# A nanobody against a Prevotellaceae response regulatory domain

A lone tryptophan sits among acidic side chains on a largely helical face of the target, a response regulatory domain-containing protein from Prevotellaceae.

Target sequence: MEKYKVLIVDDIPDNINMITEMIKDFDLDVKTTNGGKEAIELVESFKPNIILLDLMMPGVNGWDVIDYVRSKYSKTDIAIIVVSLLSNKDNIDECYELGVNDYIIKPVLKARLTSSLDAHLKNIARNAKTADVSSQN

Starting nanobody: EVQLVESGGGLVQPGGSLTLSCAASGSISSMNKVAWYRQAPGKKRELVAGIFRYGLKNYMDSVKGRFTISRDNAKNSVYLQMNSLRAEDTAVYYCAAINYASLRTFAYWGQGTLVTVSS

Predicted structure:
């Protein structure tokens, strides 16, 4: 009964608390961090399936986290869902080009977040089933 | 502040190779991305290849498999290895160091180096 793992990264505690509350009904192993440096460390130690990622953080920012994760892991290894105030098309397009799986513009709506999370959890489960079938043949 | 100087441009025949260099006066390891752009006469400037702080690389579709971007942090330099060159690769190539600061993106630009691919 291994739970899927979600990492929430945002430098504002109120945002972390809000997102945690919005996703509480999912049966998930959730960790949170308020900085990009610790987020990168948790990618290796926690091994998240999904990262909910703020872009605008001091020091190691969300682009650094995308950069690190995608230098080592594919879109199907770890899903990245950006949650950010930045709404211009160029930022959104570049995030997708870098391998982000979804982009949610703040303020966060529960329906939008939970729909994205549900879709990516289903993709992870489907990919695991396909791999098992292939290895049996 | 970062100053960038490109070098390595020149005249080369189709199918040939060149290596472009981008030497920086300030630390480029603190920038989110260093990238090569190019601009052909009468065309808009376009991204060719980028390398990010933690090693992620991206390439425009038409250069994938032919061009390789790399970085040497000890030499504070970024390189673009260009193989199997085509006439369509003729352009002025610019190096840019880019930082995605909180509410604004900013870039430092080099002066450019000309690459001409001609038989």
């Amino acid at each position: 009964m291994e739970k899927y793992k979600v990492l929430i990264v945002d430098d504002i505690p109120d945002n972390i608390n809000m997102i945690t509350e919005m996703i509480k009904d999912f049966d998930l192993d959730v960790k949170t961090t308020n900085g990009g440096k610790e987020a990168i460390e948790l990618v290796e130690s926690f091994k998240p399936n999904i990262i909910l990622l703020d872009l605008m953080m001091p020091g190691v920012n969300g682009w650094d986290v995308i950069d690190y994760v995608r230098s080592k892991y594919s879109k199907t290894d770890i899903a990245i869902i950006v949650v950010s105030l930045l709404s211009n098309k160029d930022n959104i397009d570049e995030c997708y080009e870098l391998g982000v799986n979804d982009y949610i513009i703040k303020p966060v709506l529960k329906a939008r977040l939970t729909s994205s999370l549900d879709a990516h959890l289903k993709n992870i489960a489907r990919n695991a089933k396909t791999a098992d079938v292939s290895s049996q043949n | 502040e970062v100053q960038l100087v490109e070098s390595g441009g020149g005249l080369v025949q189709p199918g040939g190779s060149l290596t472009l260099s981008c030497a920086a006066s300030g630390s480029i390891s603190s920038m989110n991305k260093v990238a090569w752009y190019r601009q052909a006469p009468g065309k808009k400037r376009e991204l060719v290849a980028g390398i990010f702080r933690y090693g992620l690389k991206n390439y425009m579709d038409s250069v994938k498999g032919r061009f390789t971007i790399s970085r040497d942090n000890a030499k504070n330099s970024v390189y673009l290895q260009m193989n199997s060159l085509r006439a369509e690769d003729t352009a002025v190539y610019y190096c840019a160091a880019i930082n995605y600061a909180s509410l604004r993106t900013f870039a430092y630009w080099g002066q450019g180096t000309l690459v001409t691919v001609s038989s």

All structures and binding changes here are computed predictions, not measurements. Numbering runs sequentially along each chain, without an antibody scheme.

That tryptophan, Trp63, meets the binder's CDR3 loop, while CDR2 lies along target Asp64 to Ser71, and CDR1 reaches Asp64 and Glu94. Substitutions are always in the binder, and each variant is compared with the reference, the best design so far.

## Around target Asp64 and Asp67

What does N32Q/A101S do? Binder Asn32 in CDR1 hydrogen-bonds to target Asp64, while Ala101 in CDR3 has no lasting contact. Predicted affinity rises, and this becomes the reference. Gln32 keeps the bond, rests against Asp64 and also bonds to target Asn61, while Ser101 grazes target Met56. Glutamine's longer reach may help, though neither substitution is tested alone.

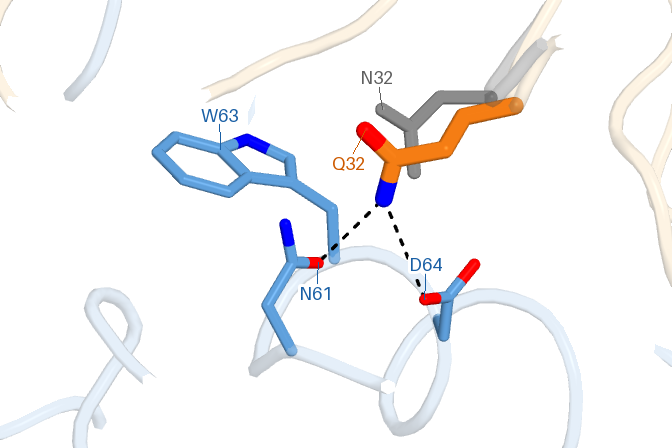
N32Q, with the old side chain gray, the new one orange, and target Asn61, Trp63 and Asp64 blue. Dashes in these pictures mark polar contacts in a single prediction; some don't hold up in repeat predictions, and the text doesn't count them.

How does Y54F/L56I/Y100R fare? Binder Tyr54 lies against target Ile40, Asp64, Asp67 and Tyr68, Leu56 against target Asp67, Arg70 and Leu98, and Tyr100 against target Trp63 and Glu94. The variant is expected to be a weaker binder. Phe54 and Ile56 keep their partners, and Arg100 still meets Trp63, trading tyrosine's packing and hydrogen bond with Glu94 for a salt bridge. These contacts offer no clear explanation.

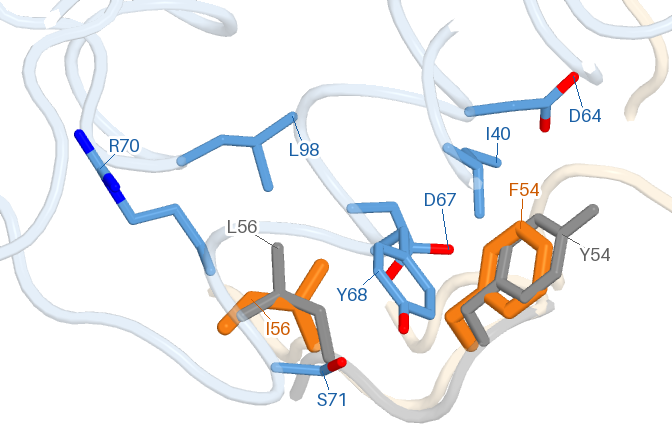
Y54F/L56I among target Ile40, Asp67, Tyr68, Arg70 and Leu98.

What about K33R/F52G? Binder Lys33 forms a salt bridge with target Glu94, and Phe52 presses on target Asp67 and Leu98. The pair is predicted to improve binding and is carried forward. Arg33 only brushes Leu98, and Gly52 hardly meets Asp67, but new backbone hydrogen bonds join binder Tyr54 to target Ser71 and binder Gly55 to Asp67. Removing the ring may let CDR2 settle against the helix, although Arg33 could also contribute.

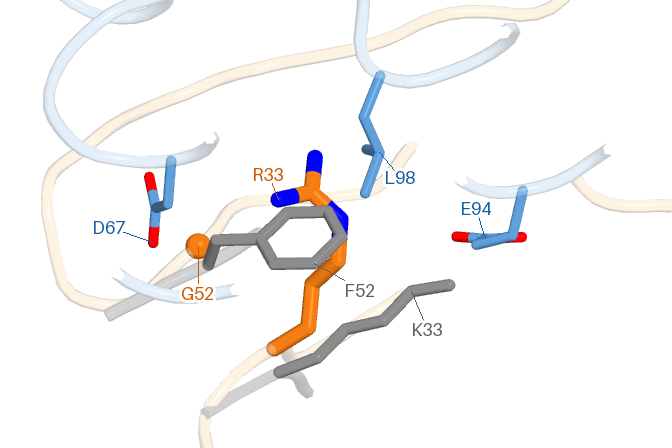
K33R/F52G beside target Asp67, Glu94 and Leu98.

What follows from Q32N/L56K? Binder Gln32 bonds to target Asn61 and Asp64, while Leu56 touches target Asp67, Arg70, Ser71 and Leu98. Predicted affinity falls sharply. Asn32 keeps the bonds but packs less, Lys56 misses Leu98, and binder Gly55 loses its bond to Asp67, although binder Arg53 gains packing against Asp64. A positive charge beside target Arg70 may be unfavorable.

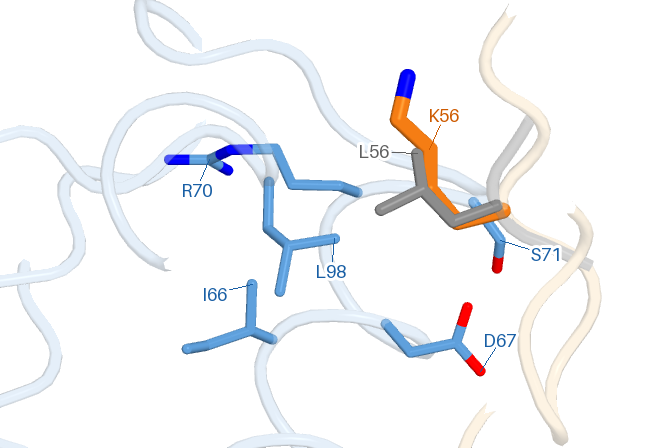
L56K near target Asp67, Arg70, Ser71 and Leu98.

## From target Trp63 to Tyr68

What happens with R53E/Y100E? Binder Arg53 makes a salt bridge with target Asp64 and a backbone bond to Asp67, while binder Tyr100 covers target Trp63 and bonds to Glu94. A far weaker binder is expected. It cannot be placed reliably, so its contacts are unknown. Both glutamates would face acidic residues, making repulsion a likely cause.

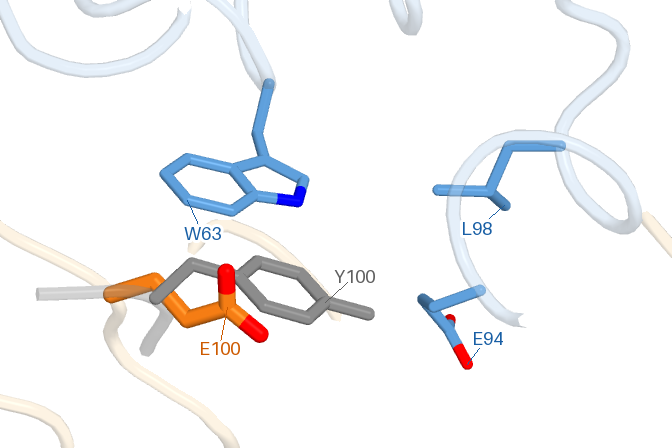
Y100E laid onto the reference pose, near target Trp63, Glu94 and Leu98.

How does Q32Y/Y54N compare? Binder Gln32 bonds to target Asn61 and Asp64, and the Tyr54 ring nestles by target Ile40 and Tyr68. The substitutions are predicted to impair binding severely, leaving the pose uncertain. A small, polar asparagine probably cannot replace the ring's broad surface, but Tyr32 may share the blame.

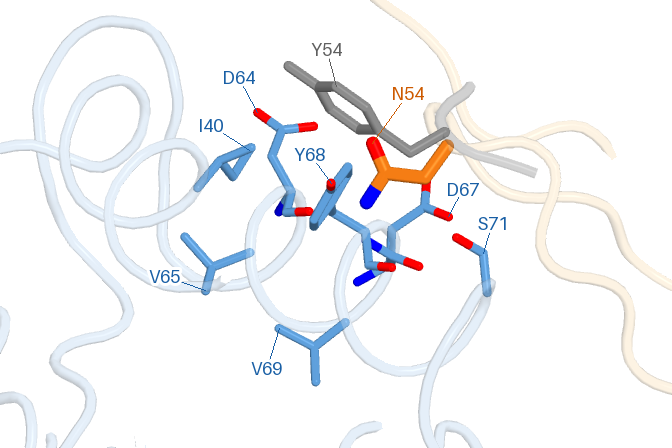
Y54N laid onto the reference pose, among target Ile40, Asp64, Asp67 and Tyr68.

And Y54N/S102Y? Binder Tyr54 rests along the target helix, while Ser102 in CDR3 skims target Met56 and Leu86. Predicted affinity again falls steeply, with no dependable pose. The shared Y54N strengthens the suspicion that the ring matters, without isolating it.

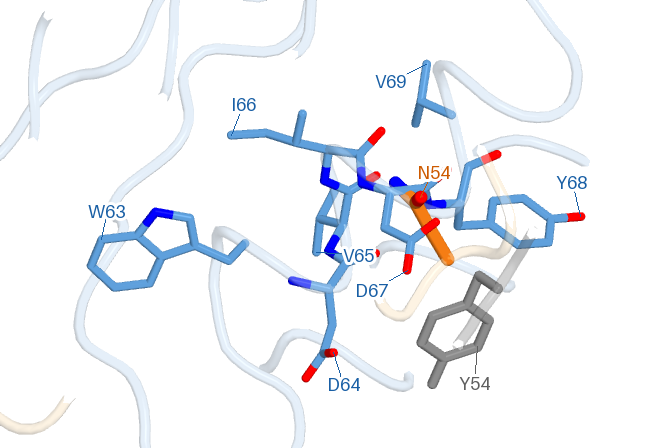
Y54N overlaid on the reference pose, with target Trp63, Asp64, Asp67 and Tyr68.

What does G52N/Y54F/S102P bring? Binder Gly52 and Ser102 touch the target lightly, whereas Tyr54 combines ring packing with backbone bonds to target Asp67 and Ser71. This variant is predicted to impair binding, and the pose shifts. Asn52 bonds to Asp67, Phe54 retains only target Asp64, and Pro102 grazes target Leu86. Binder Arg53 and Gly55 lose their backbone bonds to Asp67, while binder Arg33 and Tyr37 pick up target Glu94. Asn52 may compete with its own loop for Asp67.

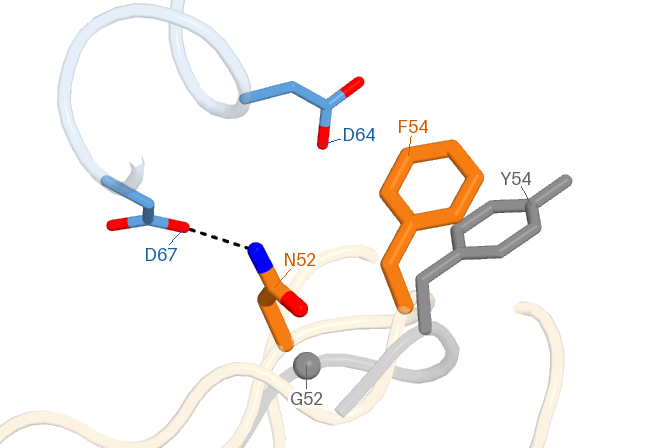
G52N/Y54F by target Asp64 and Asp67, with the reference laid onto the new pose.

Where does Q32Y/R53K/Y100V lead? Binder Gln32 and Arg53 both engage target Asp64, and Tyr100 spans target Trp63 and Glu94. Predicted affinity falls a long way, and no trustworthy pose emerges. Lysine preserves the charge but not arginine's bonding geometry, valine lacks tyrosine's reach, and Tyr32 adds bulk. Any of these could matter.

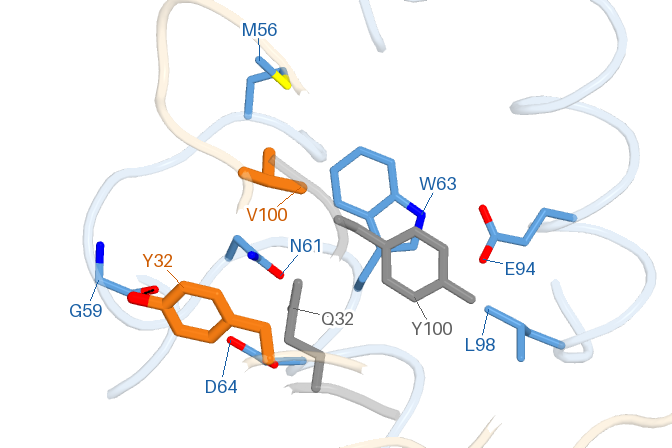
Q32Y/Y100V near target Asn61, Trp63, Asp64 and Glu94.

What is the effect of G52R/R53V/S102F? Binder Gly52 sits close to target Asp67, Arg53 pairs with target Asp64, and Ser102 brushes target Met56 and Leu86. The result is expected to be a much weaker binder, with no reliable placement. Valine cannot form the salt bridge, and an arginine one position earlier apparently does not compensate, perhaps because it crowds the loop.

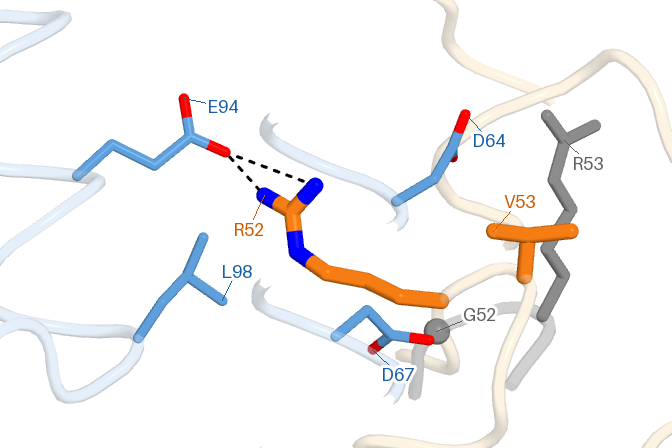
G52R/R53V with target Asp64, Asp67, Glu94 and Leu98.

What comes of G52N/L56G? Binder Gly52 scarcely meets target Asp67, while Leu56 lies between that helix and target Leu98. The pair is predicted to impair binding greatly, and its contacts cannot be assigned. Adding a side chain at one position while removing another may unsettle CDR2, but their effects cannot be separated.

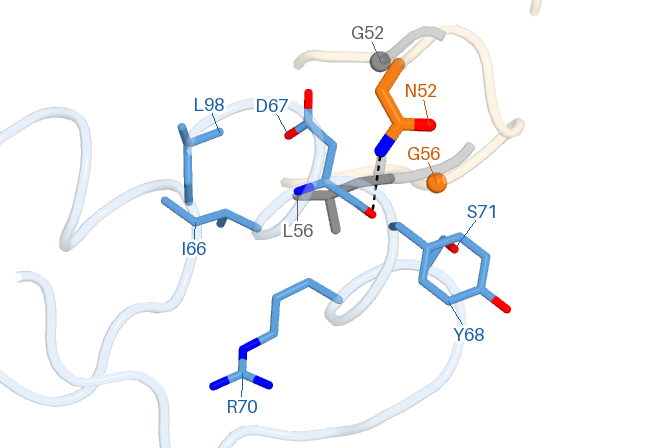
G52N/L56G beside target Asp67, Arg70, Ser71 and Leu98.

## Along target Asn88 to Leu98

How does N58Q/L103Y/T105I turn out? In the reference, binder Asn58 and Leu103 have no persistent partners, and Thr105 just reaches target Asn91. Predicted affinity rises, making this the new reference. Gln58 hydrogen-bonds to the backbone of target Glu97, Tyr103 makes a backbone bond with target Asn88, and Ile105 leans on target Glu94. Together they widen the interface, which plausibly explains the gain.

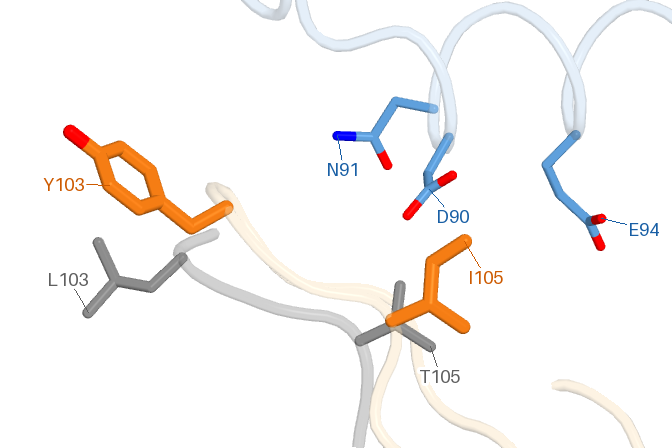
L103Y/T105I near target Asp90, Asn91 and Glu94.

What changes with L56I/Y103A? Binder Leu56 contacts target Asp67, Arg70, Ser71 and Leu98, and Tyr103 bonds to target Asn88. A weaker binder is expected. Ile56 loses Ser71, and Ala103 gives up the bond for glancing contacts. Binder Arg33 also leaves Leu98 for a salt bridge with target Glu94. Either looser CDR3 anchoring or isoleucine's branching near the backbone could be responsible.

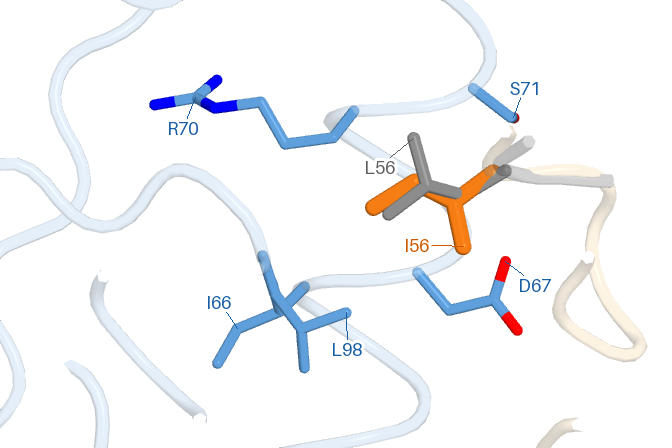
L56I among target Asp67, Arg70, Ser71 and Leu98.

What about G52R/Q58H/S101G? Binder Gly52 and Ser101 lightly touch target Asp67 and Met56 respectively, while Gln58 bonds to target Glu97. Predicted affinity falls heavily, and the pose is unresolved. Crowding by Arg52 would fit the other replacements of this glycine, though each comes with additional substitutions.

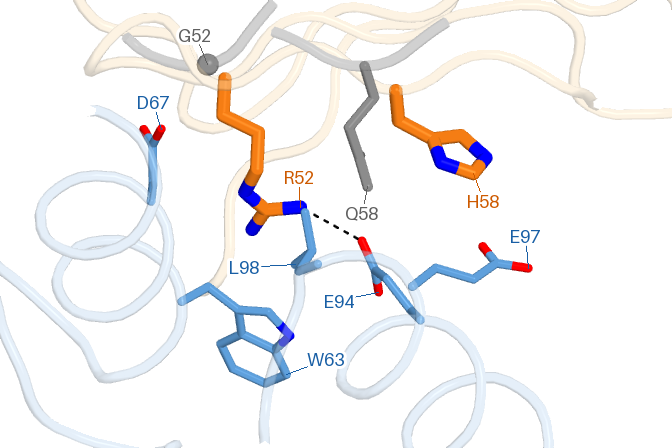
G52R/Q58H with target Trp63, Asp67, Glu94 and Glu97.

How does L56G/Q58N fare? Binder Leu56 rests between target Arg70 and Leu98, and Gln58 reaches the backbone of target Glu97. Predicted affinity is essentially unchanged, so the reference stays. Gly56 loses the packing but keeps the backbone bond to target Asp67, Asn58 bonds to Glu97, and binder framework residue Leu47 settles against Glu97. The leucine side chain seems dispensable here, perhaps because these contacts compensate.

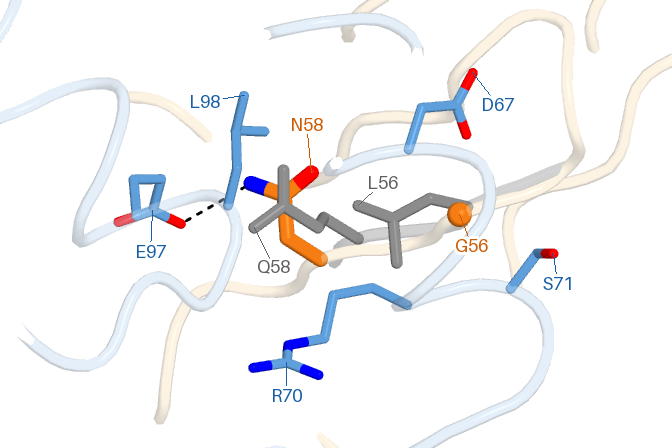
L56G/Q58N beside target Asp67, Arg70, Glu97 and Leu98.

## The whole interface

The best design carries N32Q/K33R/F52G/N58Q/A101S/L103Y/T105I. Its interface is modelled with confidence, and it is expected to be a far stronger binder than the starting nanobody.

Final sequence: EVQLVESGGGLVQPGGSLTLSCAASGSISSMQRVAWYRQAPGKKRELVAGIGRYGLKQYMDSVKGRFTISRDNAKNSVYLQMNSLRAEDTAVYYCAAINYSSYRIFAYWGQGTLVTVSS

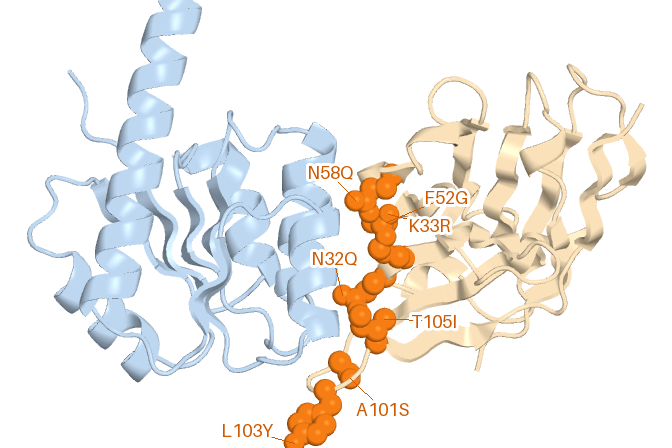
The final complex, with the target pale blue, the binder pale orange, and side chains that differ from the start as orange spheres.

The predictions favor a CDR2 whose residues 53 to 56 make backbone hydrogen bonds with target Asp67, apparently helped by glycine at 52. Around it, they favor glutamine at 32 bonding to target Asn61 and Asp64, arginine at 53 pairing with Asp64, tyrosine at 54 against target Ile40 and Tyr68, and tyrosine at 100 across target Trp63 and Glu94. Binder Arg33, an amide at 58, Tyr103 and Ile105 extend the interface along target Asn88 to Leu98. Leucine suits position 56, though glycine is tolerated in one setting.

Because substitutions always come in groups, these individual preferences are inferences. With that caution, the predictions argue against acidic side chains facing the target's carboxylates, bulk at 52, lysine or isoleucine at 56, and replacing binder Arg53, Tyr54 or Tyr100.